User: How does a small helical binder cover a largely hydrophobic surface spread over strands, loops and helices, while accommodating the polar groups there? The target is the TnpV protein from Eubacteriales, and the design is an 80-residue minibinder.

Target: MKEKIYDARTGMEYILIGDYYLPALKVPRTRPVGRWGMLHKAYLKLRKPAYYQSLLLNGKLDAVLADVEEQAAERYEVLIEQLSRREDVSEKLKEENQMEWVRRMRNLENRAAEIVKAELIYTFEGR

Starting binder: SSLEYLRQGRIVINFFEEIIEMFKDGKPLEDIENFMKLVRAKIDQLANRFKDNPKARILFGYLKDILEPFEDRLEELKNQ

This is the structural model for those sequences.
């Protein structure tokens, strides 16, 4: 099956999503949604399905996910910087012992991610 | 604006993507059916909102037609 097809009748390109061809509408992207926004989306779908569906139908889902993405990414970078400084995970350590630096970076990244998840991802602002 | 109907169309595509995910996730068929009724109502609302724009009328007409294979899938699953 082709991943993309053009339908001259409609004048639109279609892309294969699951088993269905959907129009590939080219609309200017407004705000990015990355890993944090997608995690929050999964959380809302699982734990707050009525709220999730309301956001989707009212066209507000993308904005909410982008807000969470921006806040989570900012918080995560601050935590990484603070933990790296506090625990002496530095460029000097990387030069002296790269494997130890990687191990420590992965550890603090995991801890920072758990904090961000608890604060911003696995939470609900019901209205 | 001349691009607003396209933005609304992209939101409708998000609805179709959600329907696809609900089928893949094995959601209760009643929940899928109820969501699809809301999606159809929203497409009708948008078609009326943009009825004086020929390109928008064509777009929302085709988006409404896309519901047919989803409705066929739902009926198929109800008969299993």
């Amino acid at each position: 099956m082709k991943e993309k097809i053009y339908d001259a009748r409609t004048g639109m390109e279609y892309i294969l999503i699951g088993d269905y061809y959907l129009p590939a509408l080219k609309v200017p992207r407004t705000r990015p949604v990355g890993r944090w926004g997608m995690l929050h989306k999964a959380y809302l779908k699982l734990r707050k399905p009525a709220y999730y569906q309301s956001l989707l139908l009212n066209g507000k889902l993308d904005a909410v996910l982008a807000d969470v993405e921006e806040q989570a990414a900012e918080r995560y970078e601050v935590l990484i910087e603070q933990l790296s400084r506090r625990e002496d995970v530095s460029e000097k350590l990387k030069e002296e012992n790269q494997m130890e630096w990687v191990r420590r970076m992965r550890n603090l990244e995991n801890r920072a991610a758990e904090i961000v998840k608890a604060e911003l991802i696995y939470t609900f602002e019901g209205r | 604006s001349s691009l607003e109907y396209l933005r609304q169309g992209r939101i409708v595509i998000n609805f179709f993507e959600e329907i696809i995910e609900m089928f893949k996730d094995g959601k209760p068929l009643e929940d899928i059916e109820n969501f699809m009724k809301l999606v159809r109502a929203k497409i009708d609302q948008l078609a009326n909102r943009f009825k004086d724009n020929p390109k928008a009328r064509i777009l929302f007409g085709y988006l409404k037609d896309i519901l047919e294979p989803f409705e066929d899938r739902l009926e198929e699953l109800k008969n299993q």

Advisor: Each step compares a variant with the reference, the best design so far. Every structure and effect on binding described here is computed rather than measured.

User: Should p.Leu6Ile be considered a gain-of-binding variant?

Advisor: Leu6, in the binder's first helix, only grazes target Leu25 and Val27. No, the mutation is predicted to be neutral. Isoleucine brushes those residues and Lys26, apparently adding little.

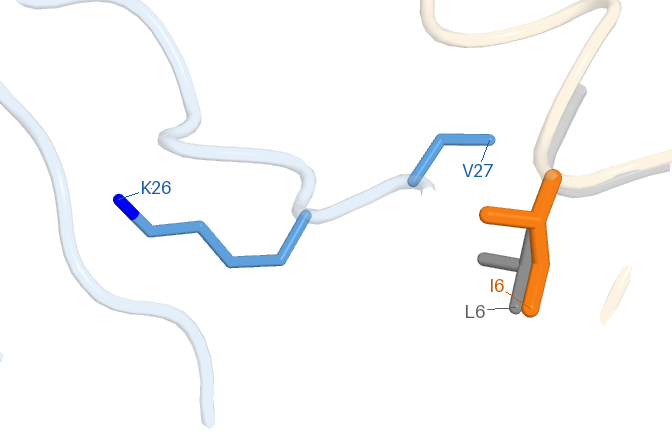
Close-up of p.Leu6Ile, with the old side chain gray, the new one orange, and target Lys26 and Val27 blue. Here and below, any dashes link polar atoms that lie close in one sampled model; some don't hold up in repeat predictions, and the text doesn't count them.

User: p.Leu6Phe: keep or toss, binding-wise?

Advisor: This replaces the same lightly engaged leucine. Toss; predicted binding is far worse. No reliable bound arrangement emerges, so contacts cannot explain it, though the rigid ring may be too bulky here.

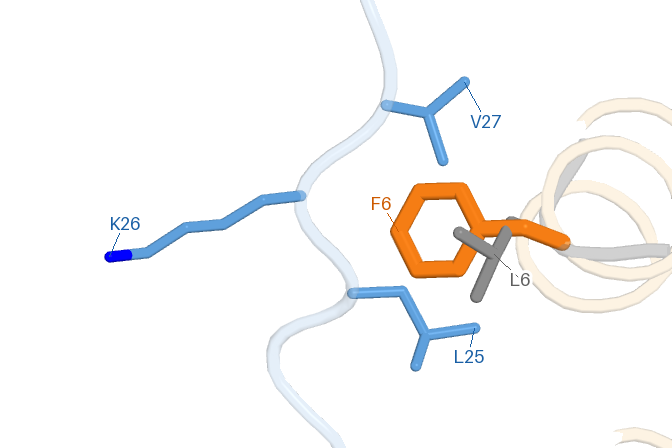
p.Leu6Phe laid onto the reference pose, with target Leu25, Lys26 and Val27.

User: If the binder carried p.Ile20Trp, would its binding get stronger?

Advisor: Ile20, in the first helix, rests against target strand residues Ile17 and Tyr20. No, binding is expected to weaken. Tryptophan keeps target Tyr20 but trades Ile17 for Gly18, and contacts of the binder's third helix rearrange. The large indole probably shifts how the binder sits.

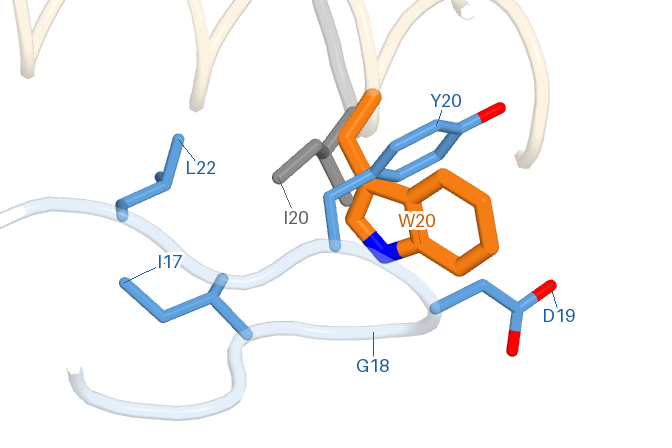
p.Ile20Trp with target Ile17, Gly18, Asp19, Tyr20 and Leu22.

User: Is p.Phe16Asp + p.Phe35Leu a gain-of-binding variant?

Advisor: Binder Phe16 meets target Leu22, while Phe35, in the second helix, covers target Gln53, Leu56 and Leu57. No, the predicted loss is large, and the binder cannot be placed reliably. Burying a carboxylate or shrinking the second ring could be responsible; their effects are not separated.

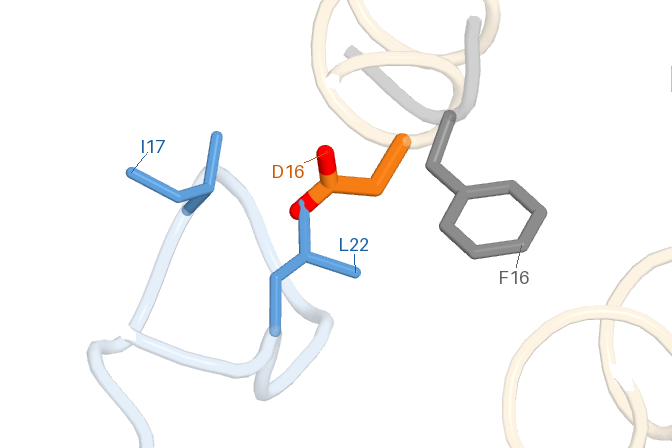
p.Phe16Asp laid onto the reference pose, with target Ile17 and Leu22.

User: p.Arg10Met + p.Glu17Ile: keep or toss?

Advisor: In the binder's first helix, Arg10 skims target Leu25 and Val27, and Glu17 skims target Ile17 and Leu22. Toss; modelled binding worsens sharply. Two charged side chains become hydrophobic at once, and with no dependable complex, the cause stays unclear.

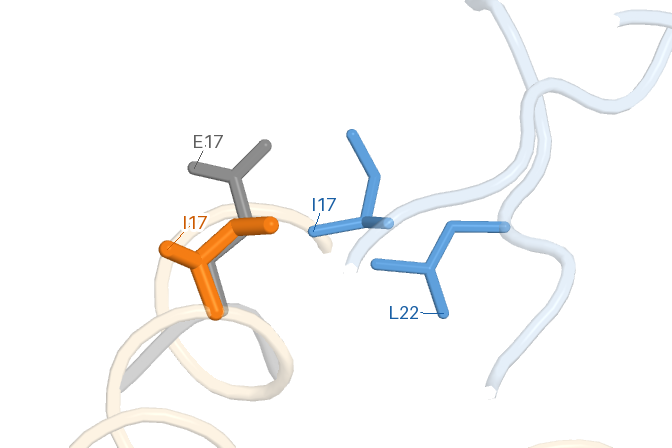
p.Glu17Ile laid onto the reference pose, with target Ile17 and Leu22.

User: Would p.Glu18Asp make binding stronger?

Advisor: Glu18, in the first helix, forms a salt bridge with target Lys45, hydrogen-bonds to Tyr52, and lies against Tyr52 and Leu56. No, predicted binding weakens greatly, leaving no trustworthy pose. Aspartate keeps the charge but is one methylene shorter, which suggests that reach matters.

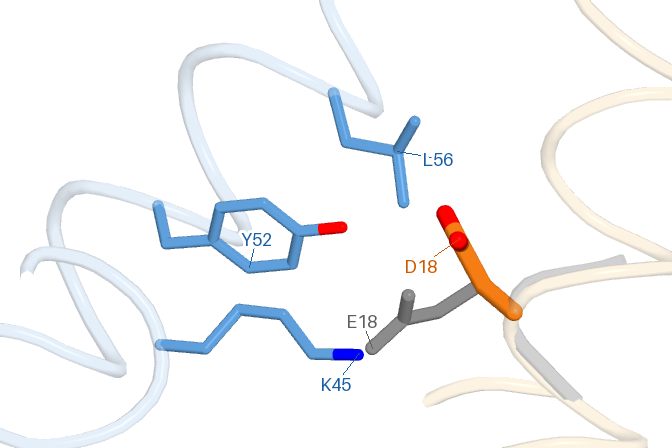
p.Glu18Asp laid onto the reference pose, with target Lys45, Tyr52 and Leu56.

User: Should p.Ile13Leu count as a gain-of-binding variant?

Advisor: Ile13, midway along the first helix, nestles against target Leu22, Pro23 and Leu25. No, computed binding falls steeply, and the binder's placement becomes uncertain. Leucine is the same size but branches farther from the backbone, so shape is the likely issue.

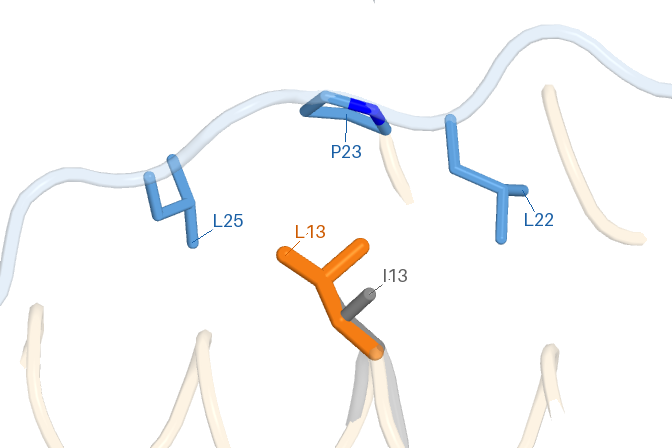
p.Ile13Leu laid onto the reference pose, with target Leu22, Pro23 and Leu25.

User: p.Arg10Gln: keep or toss, binding-wise?

Advisor: Binder Arg10 makes only glancing contact with target Leu25 and Val27. Keep; predicted binding improves, and this becomes the reference. Glutamine settles against target Val27, perhaps because a shorter, uncharged side chain suits that hydrophobic loop residue.

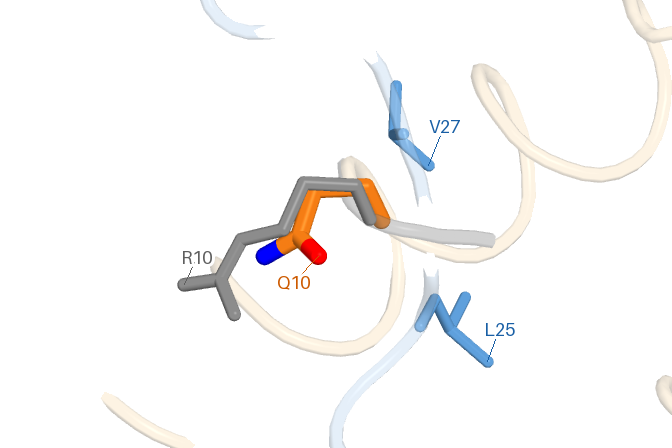
p.Arg10Gln with target Leu25 and Val27.

User: If the binder carried p.Glu17Ile + p.Tyr62Asp, would binding get stronger?

Advisor: Binder Glu17 now leans on target Ile17. Tyr62, in the third helix, hydrogen-bonds to the backbone of target Arg9 and contacts Thr10 and Met12. Yes, binding is predicted to strengthen, and both mutations join the reference.

Binder Ile17 meets target Ile17, plausibly a better hydrophobic match. Binder Asp62 sits against target Met12 and Tyr14, hydrogen-bonding to the latter. Binder Leu6, Ile58 and Leu59 also gain packing with target Leu25, Thr10 and Met12, respectively. Neither mutation earns the credit alone, but p.Glu17Ile is evidently acceptable in this combination.

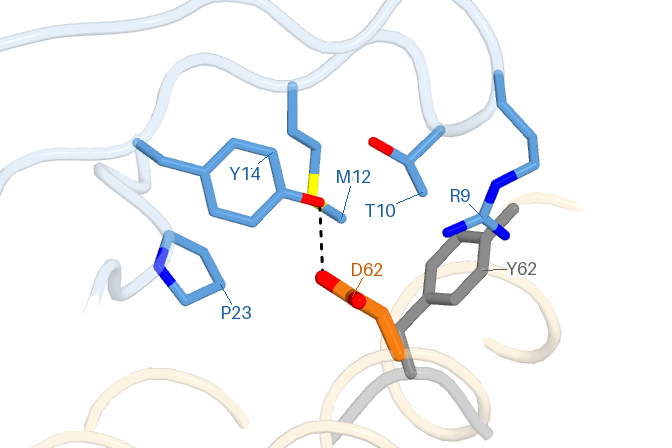
p.Tyr62Asp with target Arg9, Thr10, Met12, Tyr14 and Pro23.

User: Is p.Asp62Leu a gain-of-binding variant?

Advisor: Binder Asp62 contacts target Met12 and hydrogen-bonds to Tyr14. No, modelled binding is about the same, so aspartate stays. Leucine retains only Met12, and some packing elsewhere disappears. The hydrogen bond therefore seems dispensable.

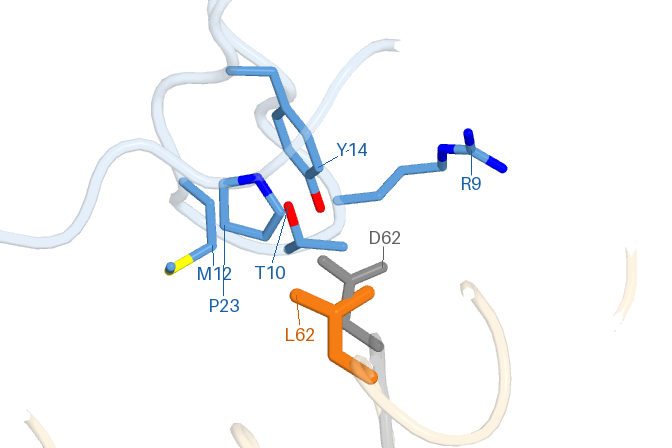
p.Asp62Leu with target Arg9, Thr10, Met12, Tyr14 and Pro23.

User: p.Ile13Val + p.Lys64Glu: keep or toss?

Advisor: Binder Ile13 touches target Leu22, Pro23 and Leu25, while Lys64, in the third helix, has no consistent partner. Either; predicted binding is essentially unaffected, and the reference stands. Valine holds target Leu22 and Pro23 but not Leu25, and binder Glu64 has no steady contact. Unlike leucine, valine shares isoleucine's beta branching, which may explain the tolerance.

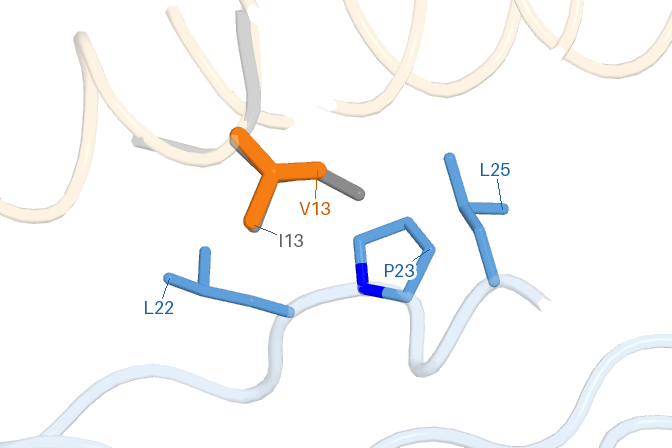
p.Ile13Val with target Leu22, Pro23 and Leu25.

User: Would binding get stronger with p.Ile11Gln?

Advisor: Ile11, in the first helix, lies against target loop residue Gly59. No, it is expected to stay about the same. Glutamine grazes the target's Leu56, Gly59 and Asp62, and the binder's second helix loses some packing. Isoleucine stays, though it seems to contribute little in this setting.

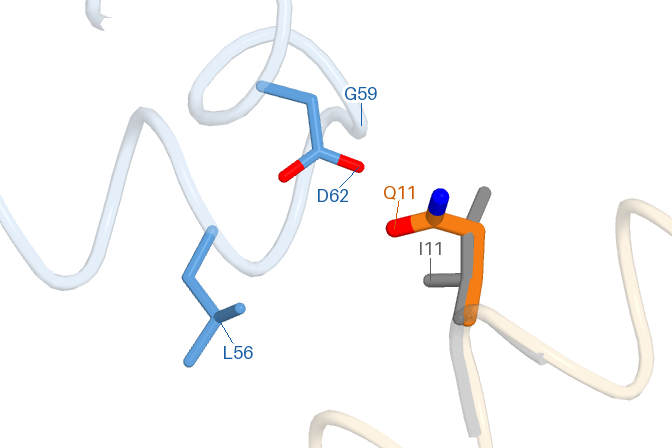
p.Ile11Gln with target Leu56, Gly59 and Asp62.

User: Should p.Leu6Glu be considered a gain-of-binding variant?

Advisor: In this reference, binder Leu6 rests on target Leu25. No, the computed effect is neutral. Glutamate merely brushes target Leu25 and Val27, suggesting an edge position where a charge can remain in water.

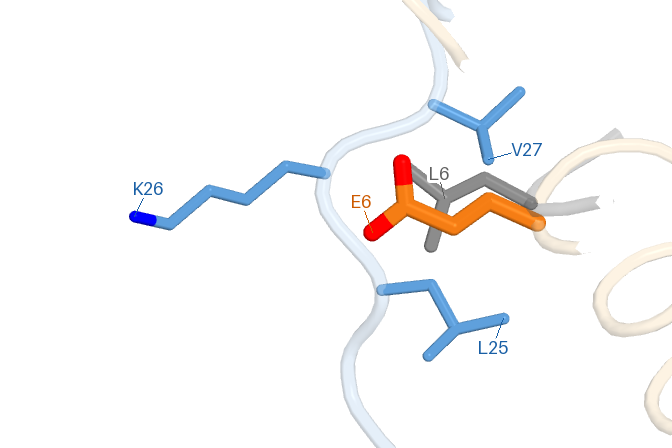
p.Leu6Glu with target Leu25, Lys26 and Val27.

User: p.Gly9Leu: keep or toss, binding-wise?

Advisor: Gly9, in the first helix, scarcely reaches target Leu25. Toss; predicted binding worsens. Leucine packs against Leu25, but binder Leu6 and Leu59 lose their hold on it, and binder Asp62 comes near the like-charged target Asp7. The added bulk probably displaces its neighbors.

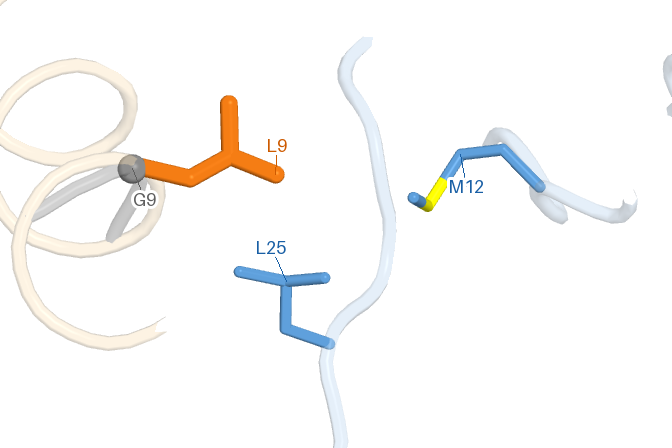
p.Gly9Leu with target Met12 and Leu25.

User: If the binder carried p.Glu18Val + p.Phe70Ser, would binding get stronger?

Advisor: Binder Glu18 engages target Lys45, Tyr52 and Leu56, and Phe70, in the third helix, meets target Tyr20. No, it is predicted to weaken greatly. Valine loses the salt bridge and hydrogen bond and only skims target Leu56, while serine still touches Tyr20 and hydrogen-bonds to it. Binder Phe35 also loses target Leu56 and Leu57. Given p.Glu18Asp, the missing glutamate is a plausible cause, though this step does not isolate it.

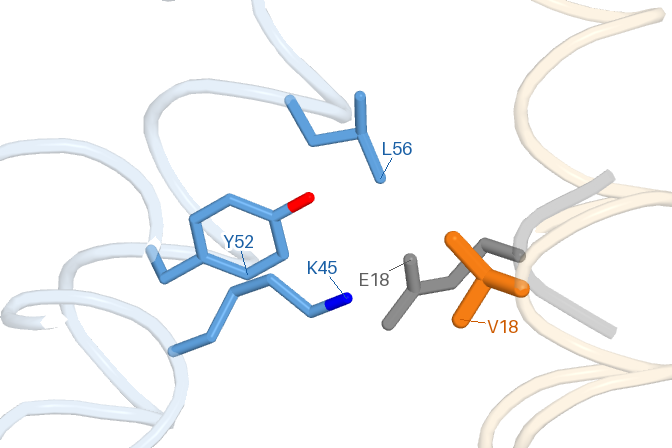
p.Glu18Val with target Lys45, Tyr52 and Leu56.

User: Does p.Phe15Ala count as a gain-of-binding variant?

Advisor: Phe15, in the first helix, presses against target helix residues Leu56 and Leu57. Yes, the predicted gain is large, and this becomes the reference. Alanine hardly touches either leucine, and binder Phe35 loses Leu56. However, binder Ile11 now reaches target Leu57, and binder Lys42 hydrogen-bonds to that residue's backbone. Removing the ring may let the surrounding helices seat better.

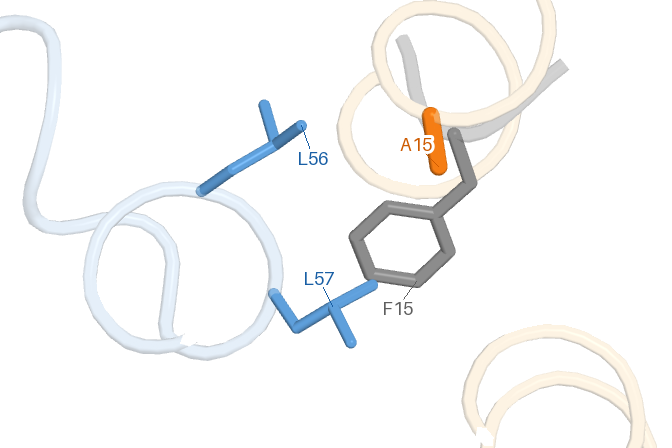
p.Phe15Ala with target Leu56 and Leu57.

User: p.Ile11Gln on this reference: keep or toss?

Advisor: Binder Ile11 now contacts both target Leu57 and Gly59. Toss; modelled binding worsens. Glutamine keeps only Gly59. The same mutation was neutral earlier, so its cost probably comes from giving up the newly available hydrophobic contact.

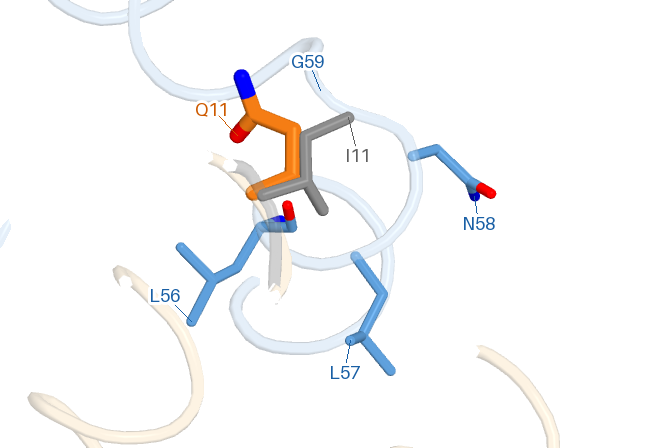
p.Ile11Gln with target Leu56, Leu57, Asn58 and Gly59.

User: Which design is best overall?

Advisor: The one carrying p.Arg10Gln + p.Phe15Ala + p.Glu17Ile + p.Tyr62Asp. Its predicted binding is far better than the starting binder's, and its interface is modelled with confidence.

Final binder: SSLEYLRQGQIVINAFIEIIEMFKDGKPLEDIENFMKLVRAKIDQLANRFKDNPKARILFGDLKDILEPFEDRLEELKNQ

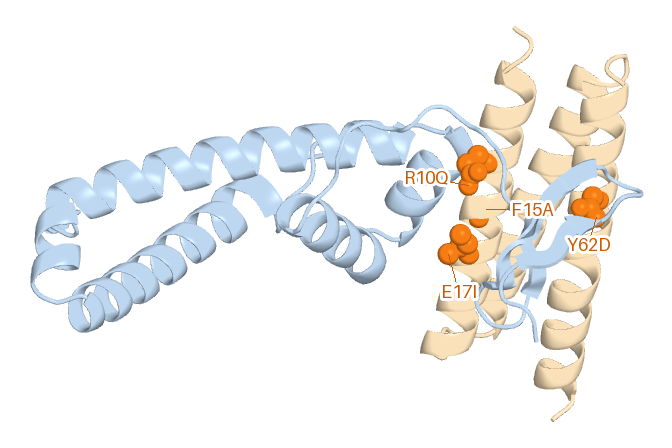
The whole final complex, with the target pale blue, the binder pale orange, and side chains that differ from the start as orange spheres.

User: What does this target want from a binder?

Advisor: The predictions favor closely fitted hydrophobic side chains over the target's strands and loops. Binder Ile13 and Phe16 cover the stretch from target Leu22 to Leu25, with beta branching apparently preferred at position 13. Binder Ile17, Ile20 and Phe70 cover target Ile17 and Tyr20, while binder Ile58, Leu59, Leu63 and Ile66 extend the packing across target Thr10, Met12 and Pro23. Glutamine is favored over arginine at binder position 10, and position 62 accepts aspartate or leucine.

On the target's helical side, they favor binder Glu18 reaching target Lys45 and Tyr52, and a small residue at binder position 15, with Ile11, Phe35, Leu38 and Lys42 gathered around target Leu57.

They disfavor extra bulk at binder positions 6, 9 and 20, leucine at 13, a shorter acid at 18, and glutamine at 11 once isoleucine there can reach target Leu57.